# Reading a nanobody interface with ribonuclease VapC

The target was ribonuclease VapC from an unclassified Microbacterium, and the binder was a 114-residue nanobody.

Target sequence: MIVIDVNVLVAAFRQDHPHHEIAHTWLGQALGGFDDVVIPDAVWTGFLRIVTLRGAFAVPSTLDEASDFIRVVVAAPAYLTAAPFTESATRLVALCQESDSTGNLVPDAYIASVALGYDCPVATFDRDFRRFDGVRVVTPST

Starting binder: QVQLVETGGGLVQPGGSLRLSCTASGFTSDFPNATWYRQAPGKQRELVAVINDAFDVINYTDSVRGRFTISRDNTKNMVYLQMNSLKPEDTAVYYCNVNKNDSWGQGTQVTVSS

The predicted pose of the binder on its target:
């Protein structure tokens, strides 16, 4: 079981991303594997915002392009939507307090909280996930 | 609604071969992901093989790797499972699925016995 960060989905989707080849291959192997691949709804919200955002890329993605990618990912047998955890809001705030995570780091704390709830690693290219005690990190690689 | 029909099962001796077919109908869009599952008596349904054209992925559970081959014909909405070097432990009802559909077909019985 592994939780997927937004930047892995963005890299796997955008052919112009520096990590595209690695992320696309890695994500495909994970989705075709036999362990659950957890993608919380909040991660999808972050994905859609980033890939369609004017100024983030030279040519923003269309909603149709992003929808086709989401449809392919969620159709995989390994795909799992995260279930709500008991007291998830309180656990999120406690994790933010323990790691001094505010502002732009709060979405990372949420993803970390989901991974802790499942007792599984996070797949990410972001080194900032090391700030969360007890969170294991997997960086997509060949 | 999506309908899945599995065919090609039967009784075969150990070391024999069978080719399973899955017809998928009622789709409103293509299905880049197709899978085979099997369920032996008294056991849970287990994943056997995966094909995902969107990621160029083909994968198998370890017990069938090198003996089974998943393939598909998108022009006919067909999914296949070629089963070679069959063993008694392959005895099960085999089910296909496409795009993680909630409905299952009736499956096709494979029995490997001397």
């Amino acid at each position: 079981m592994i939780v997927i960060d937004v930047n892995v989905l963005v890299a796997a989707f955008r052919q112009d991303h520096p990590h595209h080849e690695i992320a696309h291959t890695w994500l495909g192997q994970a989705l075709g594997g036999f362990d659950d691949v957890v993608i919380p709804d909040a991660v999808w919200t972050g994905f859609l915002r980033i890939v369609t955002l004017r100024g983030a890329f030279a040519v923003p993605s269309t909603l149709d392009e992003a929808s086709d990618f989401i449809r392919v990912v969620v159709a995989a047998p390994a795909y799992l939507t995260a279930a709500p955890f008991t007291e998830s809001a309180t656990r999120l705030v406690a994790l933010c307090q323990e790691s001094d995570s505010t502002g732009n780091l709060v979405p990372d704390a949420y993803i970390a909280s989901v991974a802790l709830g499942y007792d599984c690693p996070v797949a990410t290219f972001d080194r900032d996930f090391r700030r969360f005690d007890g969170v294991r990190v997997v960086t997509p690689s060949t | 609604q999506v309908q899945l029909v599995e065919t090609g099962g039967g009784l075969v001796q150990p070391g024999g071969s069978l080719r399973l077919s899955c017809t998928a109908s009622g789709f409103t869009s293509d299905f880049p992901n197709a899978t085979w599952y099997r369920q032996a008596p008294g056991k849970q349904r287990e994943l056997v093989a995966v094909i995902n054209d969107a990621f160029d992925v083909i994968n198998y559970t370890d017990s069938v790797r090198g003996r089974f081959t998943i393939s598909r014909d998108n022009t006919k909405n067909m999914v296949y499972l070629q089963m070679n070097s069959l063993k008694p432990e392959d005895t099960a009802v085999y089910y296909c699925n496409v795009n993680k559909n909630d409905s299952w077909g009736q499956g096709t019985q494979v029995t490997v016995s001397s």

The site comprised two helical stretches of the target, around H24–G32 and R71–A75, and neighbouring loop residues including F34, A76, P77 and Y79. Numbering is sequential along each chain, rather than following an antibody scheme.

All structures and changes in binding were computed, not measured. Each design mutated the best binder so far, called the incumbent, and was compared with it.

## 1. S29Y

Binder S29, in CDR1, only grazed target R71. Here S29Y kept predicted binding about steady, so the incumbent stayed. The tyrosine packed against R71, but binder V50 lost target P77, perhaps offsetting any gain.

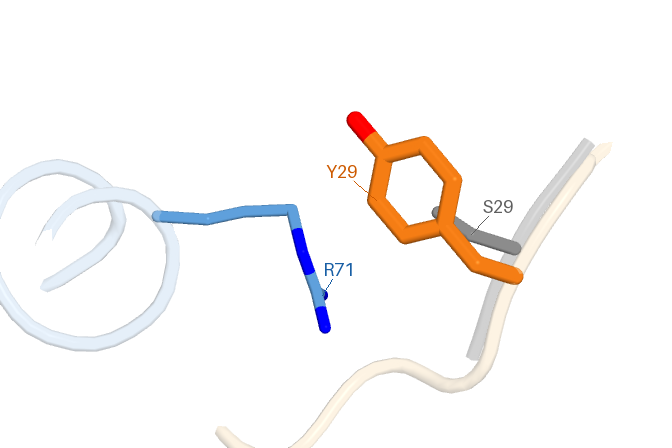
S29Y beside target R71, with old side chains gray, new ones orange and target residues blue. Dashes in these pictures mark polar contacts in a single prediction; a bond that most other predictions lack is treated as absent in the text.

## 2. N33M and A54L

Binder N33 (CDR1) hydrogen-bonded to the backbone of target A75, and A54 (CDR2) rested on target V72. With N33M and A54L, predicted affinity fell. Methionine lay along target A75–P77, while leucine kept V72 and added a backbone hydrogen bond to target H24. However, binder F55 lost V72 and binder K100 lost P77, suggesting that the added bulk displaced useful packing.

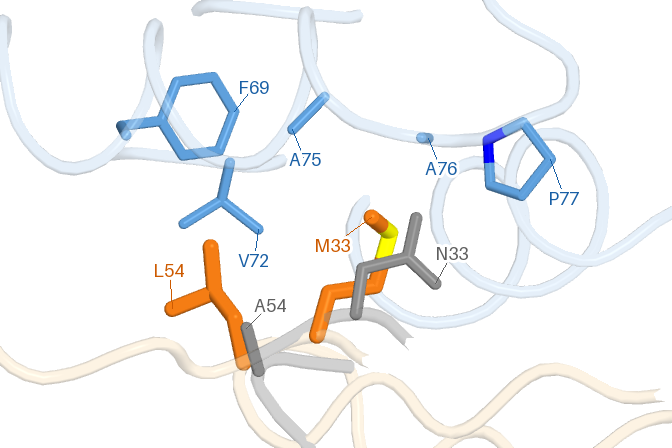
N33M and A54L near target V72, A75, A76 and P77.

## 3. N52R and A54L

In CDR2, N52 brushed target V72 and A54 packed against it. The N52R/A54L variant showed far poorer predicted binding. No reliable pose emerged. Since A54L had allowed a pose before, suspicion fell on arginine, whose charge may suit this nonpolar patch poorly.

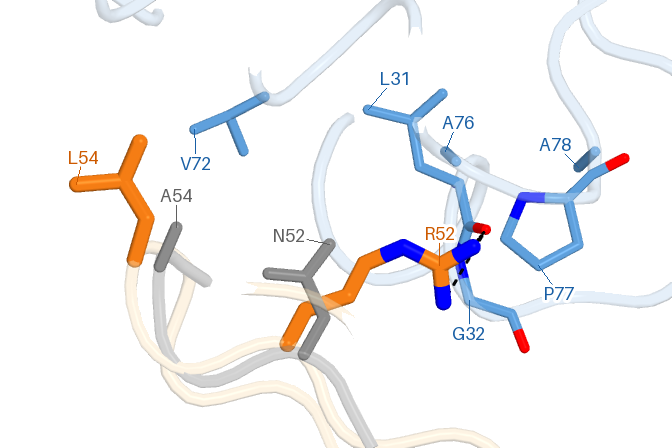
N52R and A54L near target L31, G32, V72 and A76.

## 4. N59V

Binder N59, in CDR2, hydrogen-bonded to the backbone of target G32. Predicted binding after N59V was sharply reduced. Valine still touched G32, but its side chain cannot hydrogen-bond, and binder T35 lost target P77. The asparagine's bond probably helped position the binder.

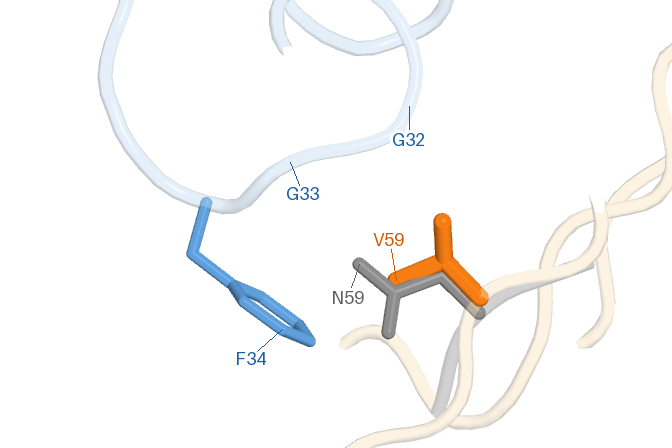
N59V beside target G32, G33 and F34.

## 5. S29G and F55L

Binder S29 skimmed target R71, while F55, in CDR2, nestled among target H24, L27, G28, L31 and V72. With S29G and F55L, expected affinity dropped far below the incumbent's. The complex could not be modelled confidently. Leucine may have underfilled the ring's space, though glycine could also have loosened CDR1.

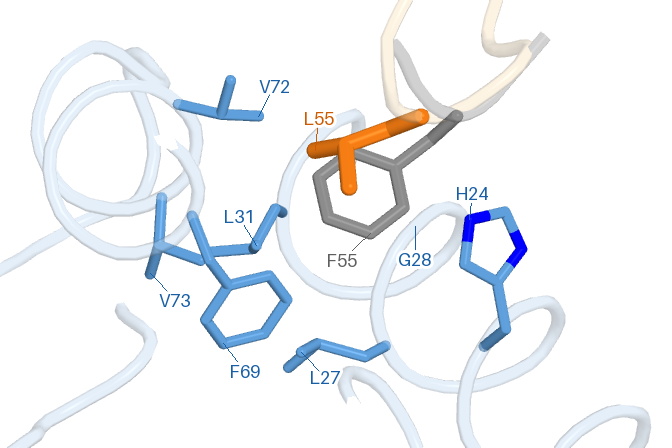
F55L among target H24, L27, G28, L31 and V72.

## 6. T35A and F55P

Binder T35 leaned on target P77, and F55 bridged the two target helices. Here T35A and F55P greatly lowered predicted binding. No dependable pose remained. Both mutations removed packing surface, and proline may also have distorted CDR2.

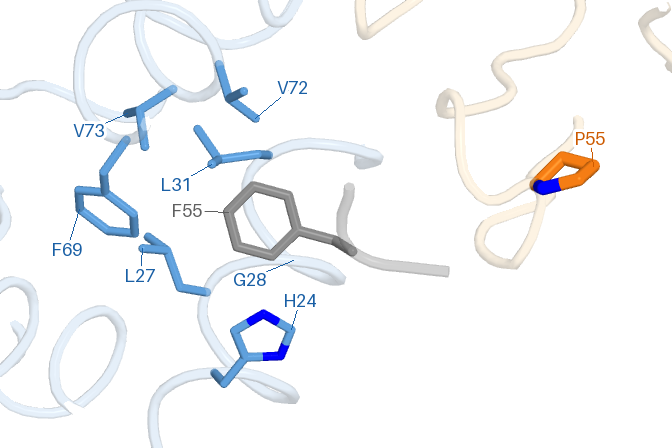
F55P overlaid on the incumbent's pose, near target H24, L27, L31 and V72.

## 7. T35Y and N52F

Binder T35 contacted target P77, while N52 hardly reached target V72. When T35Y and N52F went in, predicted affinity roughly held, and the incumbent remained. Tyrosine kept P77 and hydrogen-bonded to the backbone of target A75. Phenylalanine packed on target L31, V72 and A76, and binder V57 reached target Q29. Binder N33 and N99 both lost A75, so gains and losses may have cancelled.

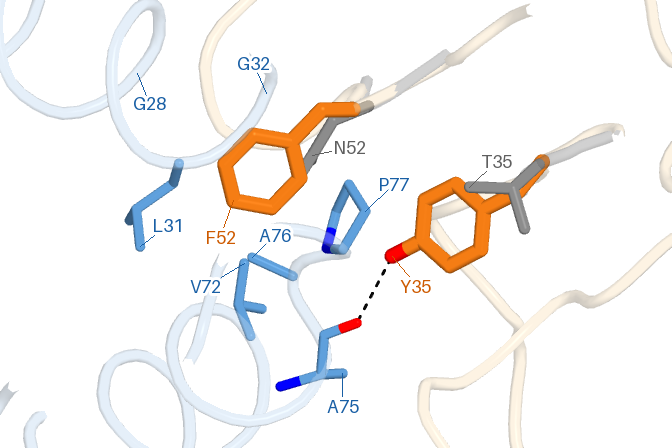
T35Y and N52F near target L31, V72, A75, A76 and P77.

## 8. T35V and F55D

Binder T35 sat against target P77, and F55 against the nonpolar face around target L27 and L31. The T35V/F55D variant showed much weaker predicted binding. Its placement was uncertain. Burying a charged aspartate there would probably be costly, although valine's share was not isolated.

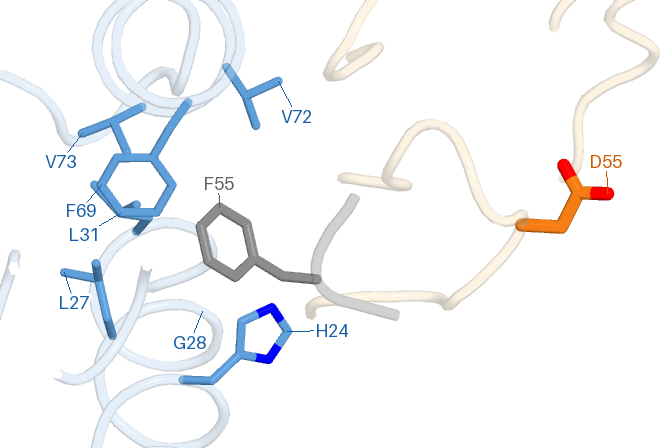
F55D overlaid on the incumbent's pose, near target L27, L31 and V72.

## 9. N99I

Binder N99, in CDR3, packed against target A75. Modelled binding after N99I was reduced. Isoleucine made no lasting target contact, though binder K100 gained a hydrogen bond to the backbone of target P77. The branched side chain may have fitted poorly beside A75.

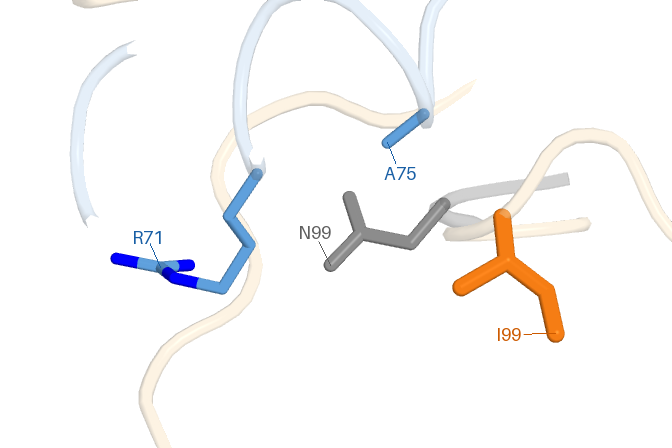
N99I near target R71 and A75.

## 10. T35V and F55M

Binder T35 met target P77, and F55 lay between the target helices. With T35V and F55M, predicted affinity decreased steeply relative to the incumbent. No convincing pose was found. Methionine is hydrophobic but flexible, so a flat, rigid ring may matter, with valine again a possible contributor.

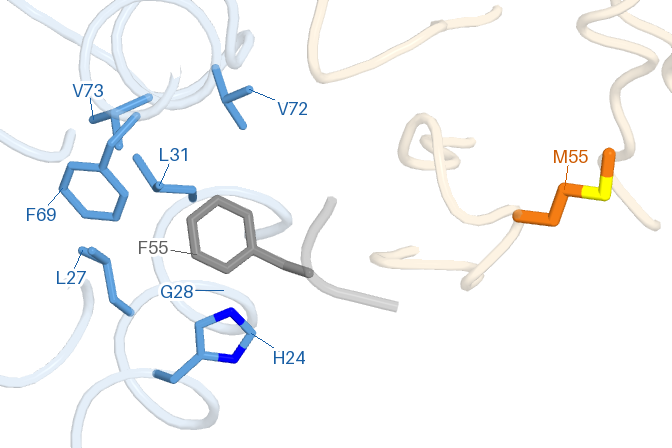
F55M overlaid on the incumbent's pose, near target H24, L27, L31 and V72.

## 11. N52L and D53T

Binder N52 grazed target V72, and D53 had no stable target contact. Here N52L and D53T raised predicted binding, and this design became the incumbent. Leucine packed on target L31, G32 and A76, while threonine made no steady contact. Binder V50 gained G32, and K100 lost target P77. Leucine plausibly filled a nonpolar gap, though removing the aspartate's charge may also have helped.

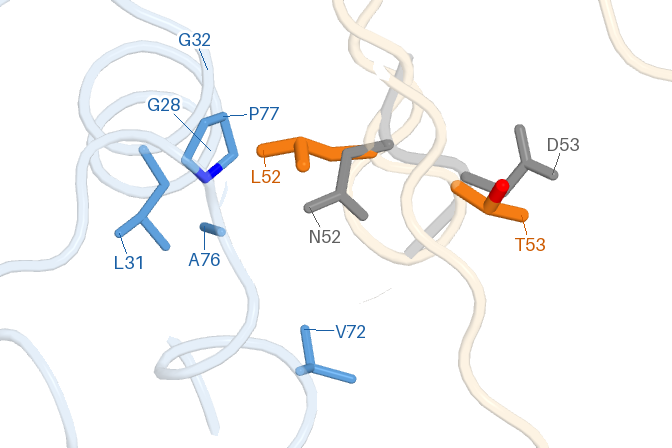
N52L and D53T near target L31, G32 and A76.

## 12. F55V and N59I

Binder F55 packed across both target helices, and N59 bonded to the backbone of target G32. When F55V and N59I were introduced, expected affinity fell heavily. The model gave no trustworthy pose, probably because the ring and the hydrogen bond disappeared together.

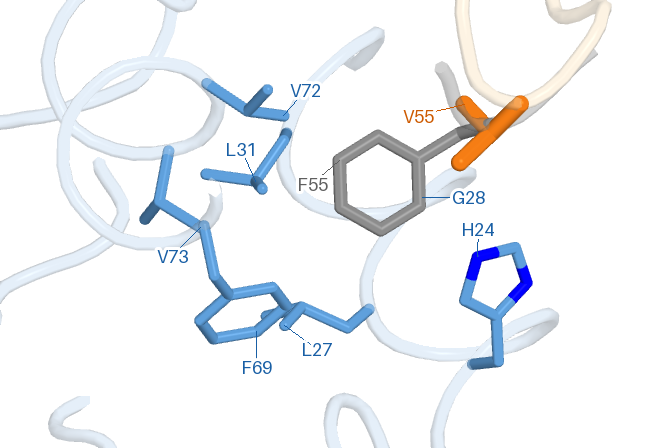
F55V overlaid on the incumbent's pose, near target L27, L31 and V72.

## 13. D30S and F31Y

In CDR1, D30 just reached target R71, and F31 had no regular target contact. The D30S/F31Y variant showed essentially unchanged predicted binding and was not kept. Neither new residue engaged the target steadily, consistent with both lying at the interface's margin.

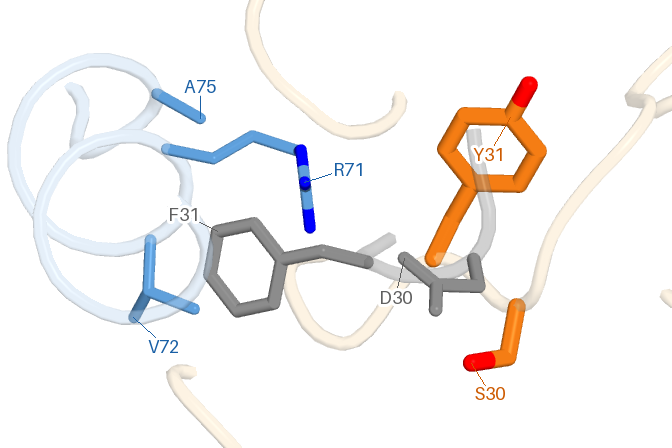
D30S and F31Y near target R71, V72 and A75.

## 14. A54H and V57S

Binder A54 rested on target V72, and V57 on target G28. Predicted binding after A54H and V57S was weaker. Both contacts survived, with new hydrogen bonds from the histidine's backbone to target H24 and from serine to the G28 backbone. Binder F55, N59 and K100 gained packing, while V50 lost target G32. The contacts did not readily explain the decline, though stripping water from polar groups may have cost more than it returned.

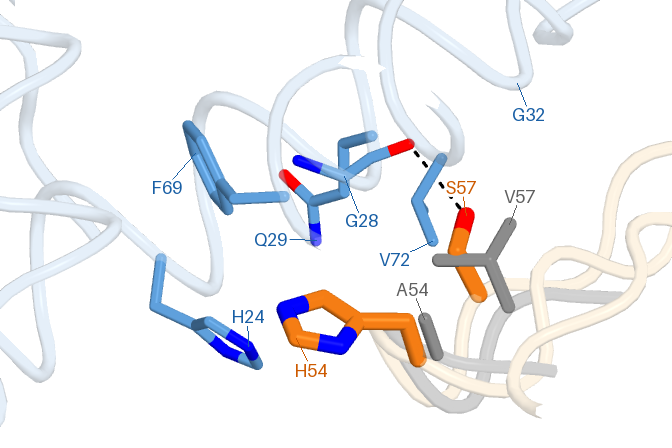
A54H and V57S near target H24, G28 and V72.

## 15. F31L and T35I

Binder F31 made no steady target contact, while T35 touched target P77. With F31L and T35I, predicted affinity roughly matched the incumbent's, so neither was retained. Leucine stayed unengaged, and isoleucine kept P77. Binder K100 traded packing on target A75 for packing on P77 and hydrogen bonds to both backbones, while N33 lost its A75 bond. The rearrangement appeared to be an even exchange.

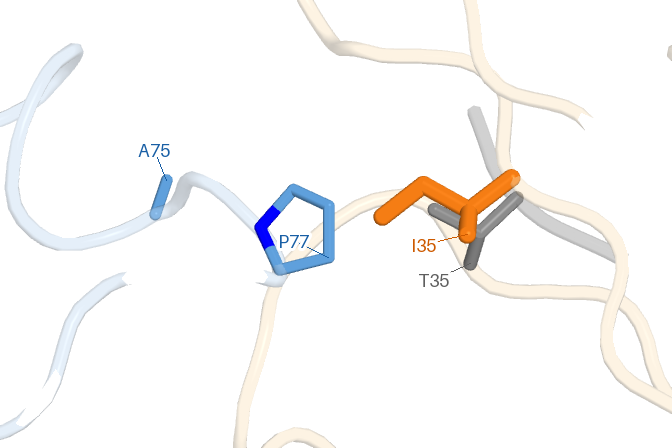
T35I beside target A75 and P77.

## 16. P32Y

Binder P32, in CDR1, had originally touched target V72 but had no steady contact in the incumbent. Here P32Y raised predicted binding and was carried forward. Tyrosine packed on target R71 and V72, although binder L52 lost target A76. The ring probably covered helix surface beyond proline's reach.

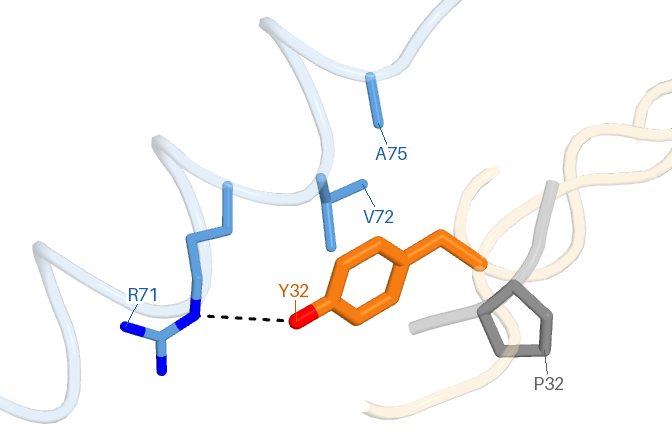
P32Y beside target R71, V72 and A75.

## 17. N33A and A34M

Binder N33 hydrogen-bonded to the backbone of target A75, and A34 had no persistent target contact. When N33A and A34M went in, predicted affinity rose, giving a new incumbent. Alanine packed on A75, binder Y32 and N99 gained contact with it too, and L52 regained target A76. The smaller residue may have let its neighbours settle closer, or methionine, without steady target contact, may have supported CDR1 from within.

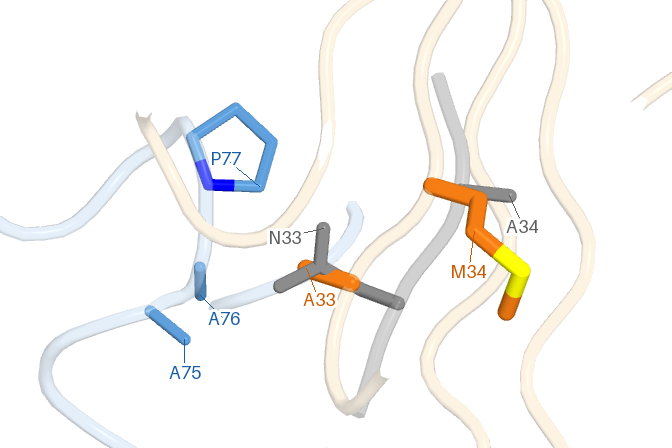
N33A and A34M near target A75, A76 and P77.

## What the target favored

Design 17 was the best overall, carrying P32Y, N33A, A34M, N52L and D53T. It had a confidently modelled interface and far better predicted binding than the start.

Final binder: QVQLVETGGGLVQPGGSLRLSCTASGFTSDFYAMTWYRQAPGKQRELVAVILTAFDVINYTDSVRGRFTISRDNTKNMVYLQMNSLKPEDTAVYYCNVNKNDSWGQGTQVTVSS

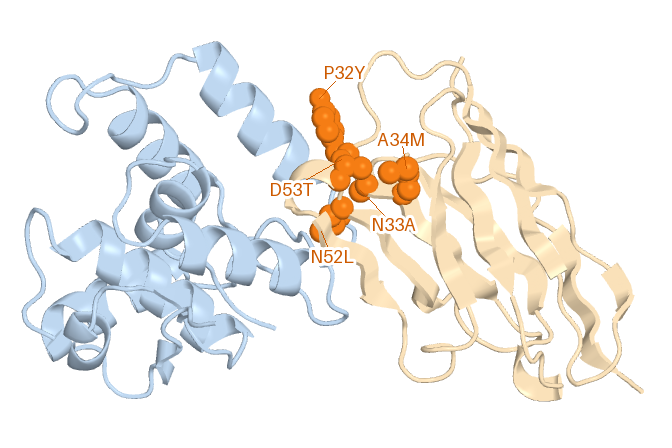
The final complex, with the target pale blue, the binder pale orange and mutated side chains as orange spheres.

The predictions favored close nonpolar packing around a phenylalanine at binder position 55, set between the target helices. Every design replacing it fared far worse, although each carried a second mutation. They also favored binder N59 bonding to the backbone of target G32, Y32 covering target R71, V72 and A75, and N99 beside A75. Leucine at binder position 52 and alanine at 33 appeared to suit the surface around target L31 and A75–A76, though each arrived with a partner.

Around this core, binder T35 and V50 met target P77, L47 and T61 met target F34, and K100 bonded to the backbone of target Y79. Binder positions 29–31 offered little in the designs tried.

The predictions argued against branched hydrophobic residues at binder positions 59 and 99 and, less directly, against charge at 52 or 55 and bulk at 54. Extra hydrogen bonds alone did not ensure stronger predicted binding.